Client: The target is a bacterial DUF7352 domain-containing protein, with the sequence: MKVVWKYELNKRGIVFAKMPLGAEILSIQAQNNVPCIWALVDPEAELTDRAFETLATGEKVEDDNRRKYIGTYQMYGGEFVFHCFELLKK

The starting minibinder is: SARPLDLSNYSPEERERADDLIARAARKLREKTGRGPEFPPDENGETVLRLYLDPAGDDYFQFDGFEDFYEKAATSPEMRAEIERAIQ

A model of the two together, with the target as the first chain:
């Protein structure tokens, strides 16, 4: 059985979230000015760390083939725009 | 690099105050100047946040990223007063 869980990204920069192993990232959105990831998870699976990096439009992105684009979200009525990538293990 | 913005470090009053000022300041300065918030590199290549005060981009508030702006909006009466004056 799988369910959708929400993970708040309350930090800018590289953020680690403990997710059930095999979690599938579905989307990222700001909810009440809090960026959140929604993931499809097996609640019984063991937790593992997943890493995410948030960057504003115009910031440099390292070209080291470790980044998978998750999504773009807006905050404060669109005045701030951020892009989220997952940092994959080597 | 950037200090994380951790909302648990702020009271509900501080968070409401920061969200209100951030939203109004960004909107009003964009309306006044035609320039929205930008995240350019500084002279050392580090990303900063600029809120422009004029259309030419000669004057601006500068912060060490969004987290720094949030913290000052939440916790600095002096910074809030400066920003409020600029957006009037």
């Amino acid at each position: 059985m799988k369910v959708v869980w929400k993970y708040e990204l309350n930090k800018r920069g590289i953020v680690f979230a403990k997710m059930p192993l095999g979690a599938e990232i579905l989307s990222i959105q700001a909810q009440n000015n809090v960026p959140c990831i929604w993931a499809l998870v097996d609640p019984e699976a063991e937790l593992t760390d997943r890493a995410f990096e948030t960057l504003a439009t115009g910031e440099k992105v390292e070209d080291d083939n470790r980044r998978k684009y998750i999504g773009t979200y807006q905050m404060y009525g669109g005045e701030f725009v951020f892009h989220c990538f997952e940092l994959l293990k080597k | 690099s950037a200090r994380p913005l951790d909302l648990s470090n702020y009271s509900p009053e501080e968070r409401e105050r920061a969200d209100d000022l951030i939203a109004r300041a960004a909107r009003k300065l964009r309306e006044k100047t035609g320039r929205g918030p930008e995240f350019p590199p500084d002279e050392n290549g580090e990303t900063v946040l600029r809120l422009y005060l004029d259309p030419a981009g000669d004057d601006y508030f500068q912060f060490d990223g969004f987290e720094d702006f949030y913290e000052k909006a939440a916790t600095s009466p002096e910074m809030r007063a400066e920003i409020e004056r600029a957006i009037q």

Consultant: Every structure and every verdict on binding here comes from a computed prediction of the interface, not a measurement.

Client: Could D19F/F39M/L51R boost the binder's affinity?

Consultant: No, predicted binding falls sharply, with no reliable placement on the target. In the parent sequence, D19 hydrogen-bonds to target Y76, F39 rests against target A56 and F80, and L51 has no steady contact. Phenylalanine cannot make that bond and methionine lacks a ring, but the individual effects are inseparable.

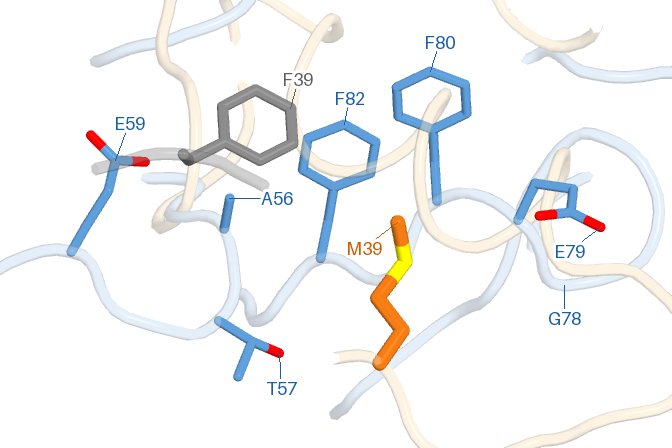
F39M laid onto the parent's pose near target A56 and F80, with the old side chain gray, the new one orange and target residues blue. Each close-up shows one of several predicted models, with close polar atoms joined by dashes; some don't hold up in repeat predictions, and the text doesn't count them.

Client: Any binding penalty from D19S/F39H/F69I?

Consultant: Yes, a large predicted penalty, and again no trustworthy pose. Binder F39 and F69 both lie against target F80, so making one polar and the other smaller may strip away its nonpolar surroundings.

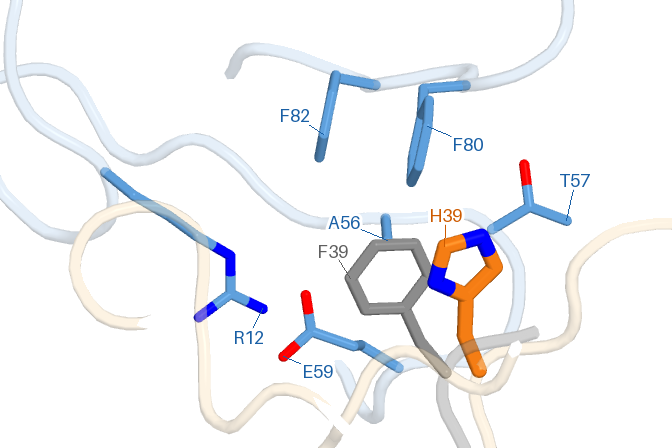
F39H laid onto the parent's pose near target A56, F80 and F82.

Client: Would I22Q/P37L count as affinity maturation?

Consultant: No, predicted affinity erodes badly, leaving the binding mode uncertain. I22 on the binder's first helix touches target Y76 and F80, and loop residue P37 also meets F80. Glutamine adds polarity there, while losing proline may loosen the loop.

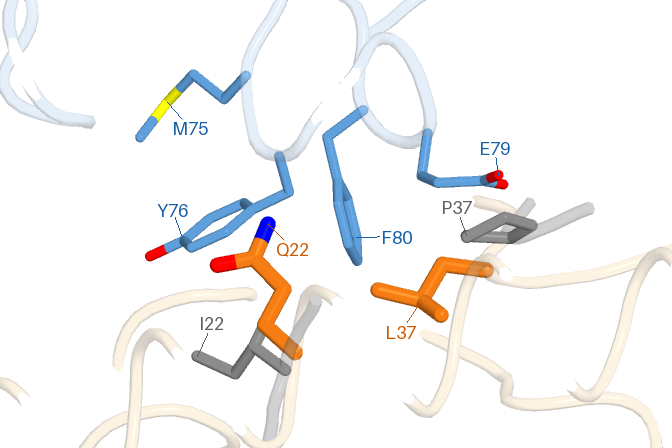
I22Q and P37L laid onto the parent's pose near target Y76 and F80.

Client: Does D19Q/T47Y/Y70W weaken the interaction?

Consultant: Yes, it is predicted to weaken. Binder Q19 keeps the hydrogen bond to target Y76, and W70 only grazes that ring, as Y70 does. Binder Y47 retains the contact with target E59 and adds a bond to the K60 backbone. These contacts don't explain the decline.

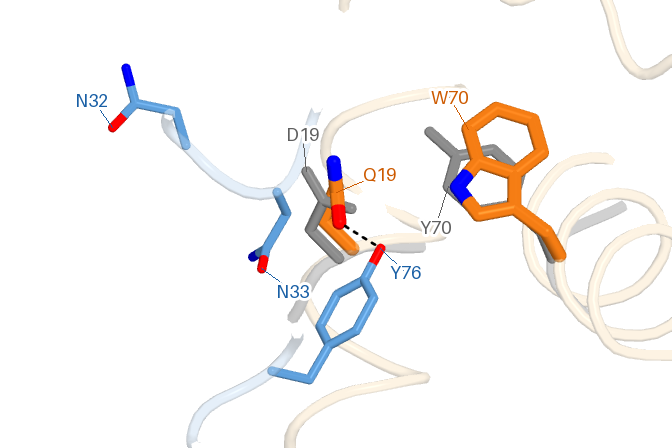
D19Q and Y70W near target N32, N33 and Y76.

Client: Does L5W/F66M make the binder stick better?

Consultant: No, predicted binding stays roughly where it is, so the parent sequence stands. Binder W5 lies against target K11, R12 and M75, where leucine offers only glancing contact. M66, on the binder's second helix, keeps target Y76 and F80 but loses F82. A gain may be offsetting a loss.

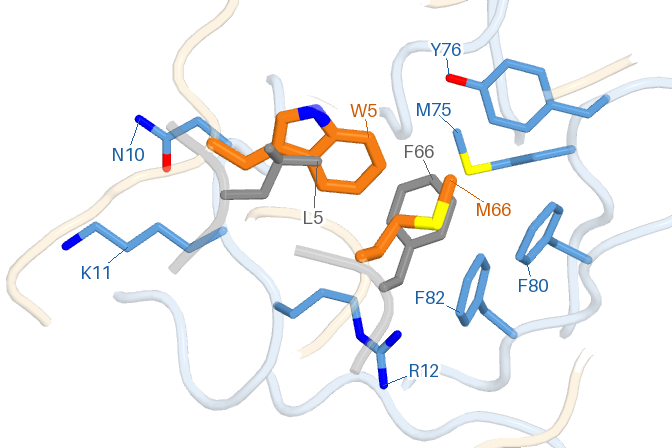
F66M and L5W near target K11, R12, M75, Y76, F80 and F82.

Client: Could I22Q/R27S boost binding?

Consultant: No, predicted binding goes down. Binder Q22 gains a hydrogen bond to target Y76 but loses F80, while position 27 only brushes target E79 before and after. Both variants carrying I22Q fare poorly, suggesting that nonpolar contact is worth more here than the added bond.

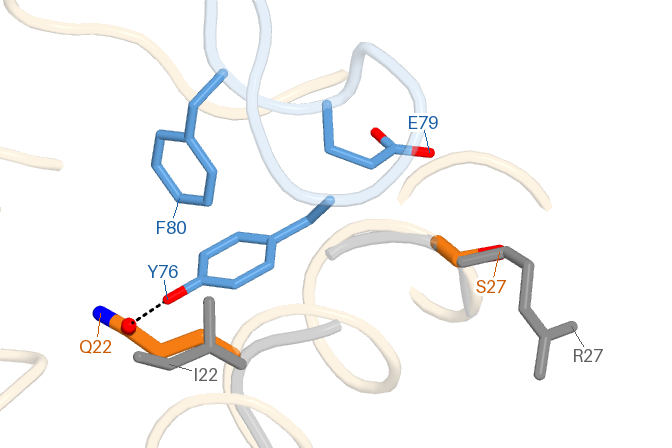
I22Q and R27S near target Y76, E79 and F80.

Client: Is there a penalty for R27K/P37I/F66K?

Consultant: Yes, a heavy one is predicted, with no dependable pose. Binder F66 sits among target Y76, F80 and F82, where burying lysine's charge could cost much more than accommodating methionine. The loss of binder P37 beside target F80 may also contribute.

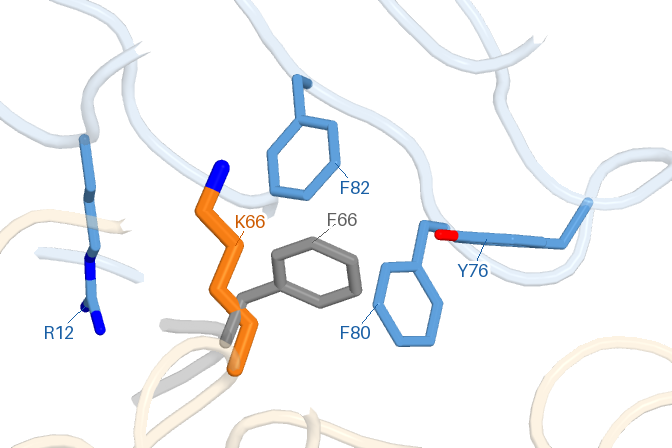
F66K near target R12, Y76, F80 and F82.

Client: Would R30K/F39I mature the affinity?

Consultant: No, predicted affinity erodes. Binder K30 preserves the salt bridge to target E79 but not arginine's close packing. Binder I39 touches target G58 instead of A56 and F80, and binder E67 ends up near the like-charged target E59. Any of these could hurt.

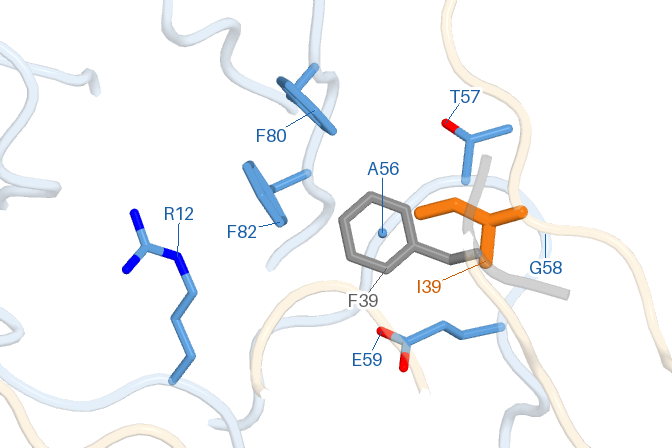
F39I near target A56, G58, E59 and F80.

Client: Does A2S/T33S weaken the interaction?

Consultant: No, the modelled interaction is essentially unaffected. Neither binder position makes steady target contact before or after, and neither substitution is kept.

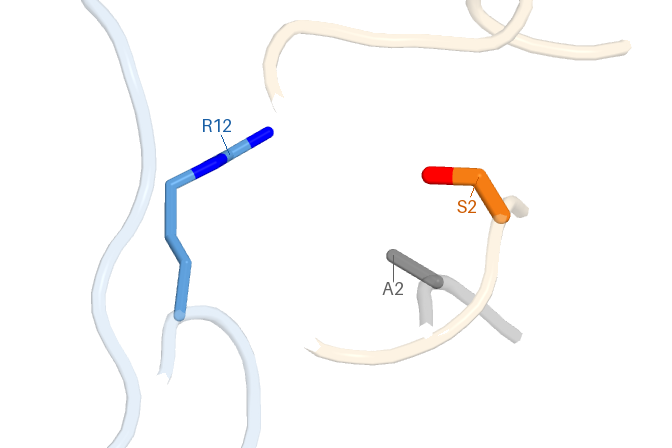
A2S near target R12.

Client: Does P4Q/E67D help the binder stick?

Consultant: Yes, it improves predicted binding and becomes the parent sequence. Where proline only skims target R12, binder Q4 lies along K11 and R12 and hydrogen-bonds to the backbone of R12 and I14. Binder D67 forms a salt bridge with R12, whereas the longer glutamate has no steady contact. Binder L5, D19 and F39 also gain contact with target R12, N33 and E59, respectively. Gripping the R12 loop plausibly helps, though neither substitution can be credited alone.

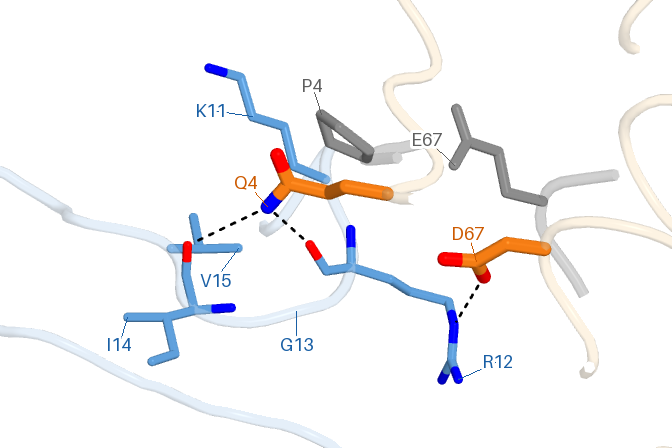
P4Q and E67D near target K11, R12, G13 and I14.

Client: Could L5E/D6Q/L49S raise affinity?

Consultant: No, it lowers the computed affinity, and the pose shifts. Binder position 5 loses its backbone hydrogen bond with target R12, and Q6 trades aspartate's salt bridge with target K11 for a hydrogen bond to E8. Binder Q4 lets go of K11 and R12, while S49, on a strand, no longer reaches target F80. New contacts elsewhere apparently don't compensate.

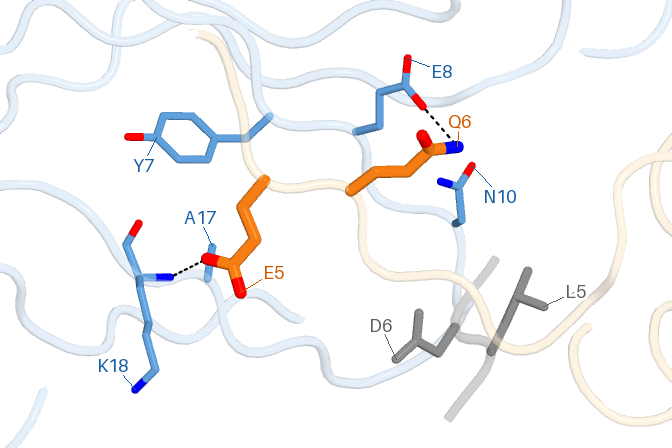
L5E and D6Q near target Y7, E8 and K18, with the old binder laid onto the new pose.

Client: Any binding penalty from L5E/P37H/G45Q?

Consultant: Yes, a severe predicted penalty, with no credible placement. In the parent sequence, binder L5 meets target R12, P37 meets F80, and the G45 backbone bonds to K60. Replacing proline and glycine may reshape the loop that carries them.

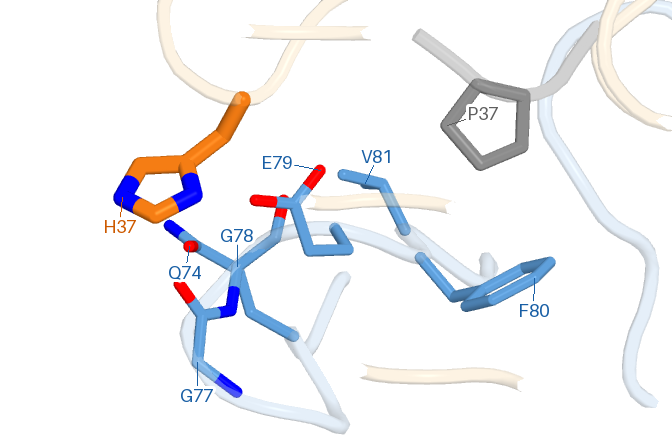
P37H laid onto the parent's pose near target E79 and F80.

Client: Is A26K/T47A an affinity-maturing change?

Consultant: No, predicted affinity drops steeply and the pose is unresolved. Binder A26 sits against target E79, so lysine might seem a natural partner, but there may be no room for it. T47A also shortens the binder side chain touching target E59.

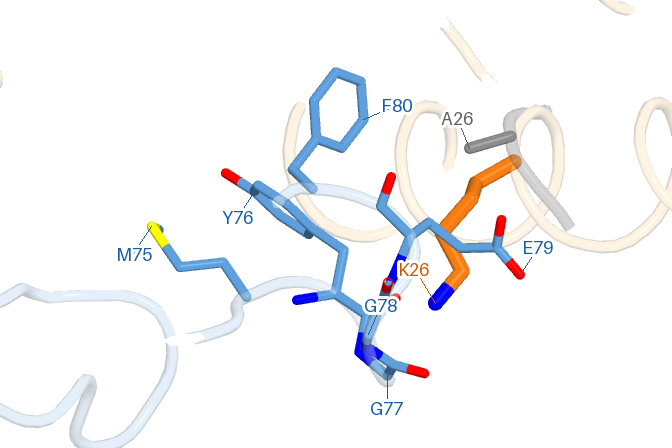
A26K laid onto the parent's pose near target Y76, E79 and F80.

Client: Does D19P/R30H/F39Y weaken the interaction?

Consultant: Yes, it is predicted to weaken greatly. Binder P19 loses the hydrogen bond to target Y76 and may distort its helix. Binder H30 makes a hydrogen bond to target E79 in place of the salt bridge, and Y39 keeps target A56 but loses E59 and F80.

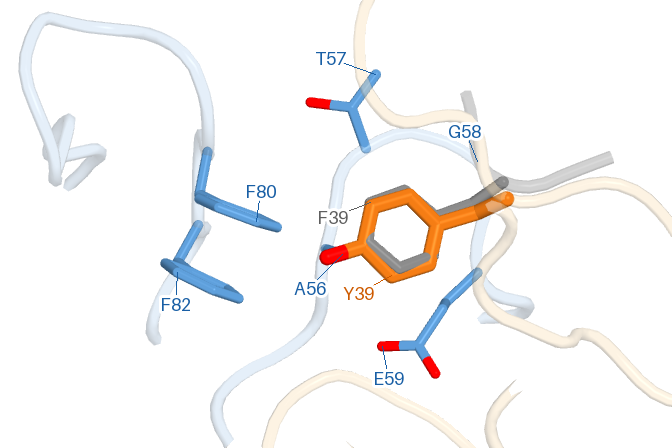
F39Y near target A56, E59 and F80.

Client: Does P37L/L49W make the binder stick better?

Consultant: No, predicted binding is much worse. Binder L37 still touches target F80, and W49 extends from F80 to A56, F82 and E59, hydrogen-bonding to the last. However, binder Q4 loses target R12 and D19 loses N33. The bulky tryptophan or the altered loop may unsettle the wider fit.

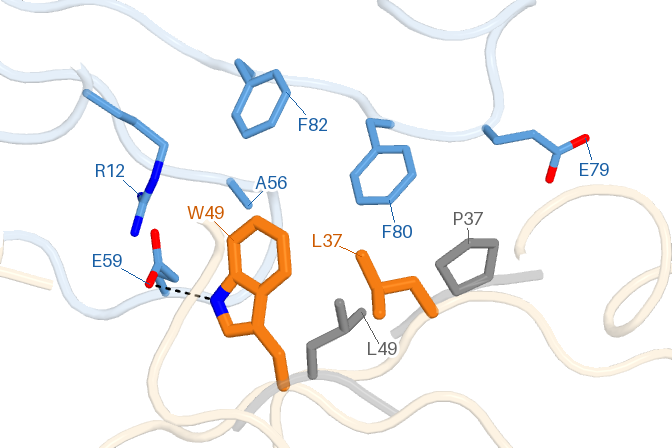
L49W and P37L near target A56, E59, F80 and F82.

Client: Could Q4M/F39L/F69D boost binding?

Consultant: No, it is expected to cut binding drastically, and no convincing pose emerges. Methionine lacks the hydrogen-bonding amide that binder Q4 offers the target's R12 loop. The other substitutions remove binder rings beside target F80, with aspartate bringing charge to a nonpolar site.

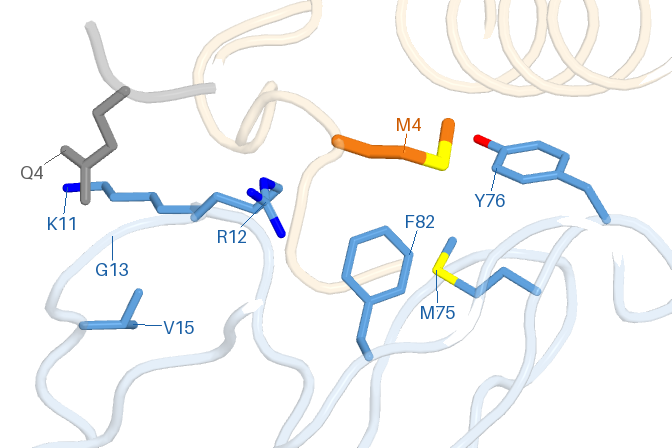
Q4M laid onto the parent's pose near target K11, R12 and G13.

Client: Any penalty from L7R/E38Q/F66Y?

Consultant: None; it's a predicted bonus, and all three are kept. Binder Y66 maintains contact with target Y76, F80 and F82 and adds a hydrogen bond to Y76, though it loses R12. Binder R7 keeps leucine's contact and backbone bond with target N10, and position 38 has no steady contact either way. Binder L5 and D19 lose packing against target R12 and N33, respectively. The new hydroxyl is a plausible cause of the gain, but no variant isolates it.

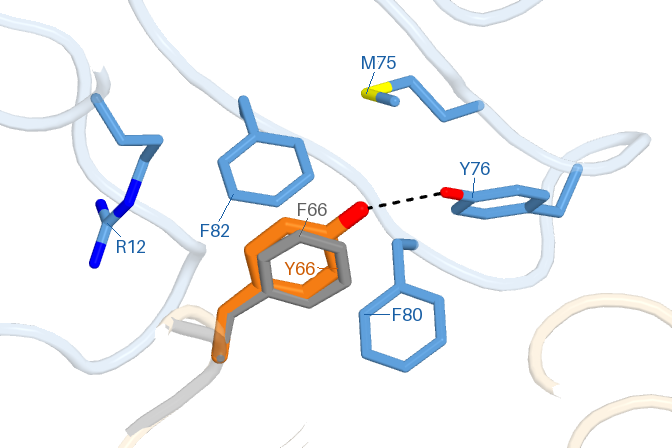
F66Y near target R12, Y76, F80 and F82.

Client: Which design comes out best overall?

Consultant: The one carrying P4Q/L7R/E38Q/F66Y/E67D, whose interface is confidently modelled and whose predicted binding is far better than the starting design's. Its sequence is: SARQLDRSNYSPEERERADDLIARAARKLREKTGRGPQFPPDENGETVLRLYLDPAGDDYFQFDGYDDFYEKAATSPEMRAEIERAIQ

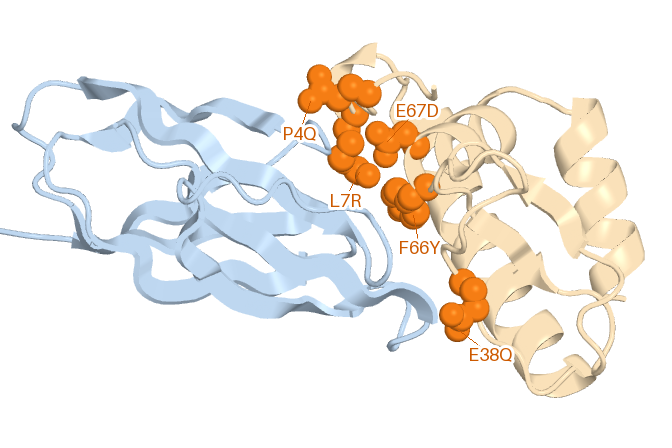
The final complex, with the target pale blue, the binder pale orange and side chains that differ from the start as orange spheres.

Client: What does this target want from a binder?

Consultant: The predictions favor a nonpolar cradle around target Y76, F80 and F82, built from binder I22, P37, F39, L49, F69 and an aromatic residue at 66. Tyrosine there can join binder D19 in hydrogen-bonding to Y76. At the target's N10 to I14 stretch, they favor an amide at binder position 4, backbone bonds from 5 and 7, and a short acid at 67 facing R12. Target E79 appears to suit arginine at binder position 30 and a small residue at 26.

They disfavor polar or charged replacements around target F80, and bulk at binder position 49 that may add local contacts at the expense of distant ones. Every variant replacing binder P37 or F39 fares worse, so both look worth preserving, though substitutions always come in groups and each position's role remains an inference.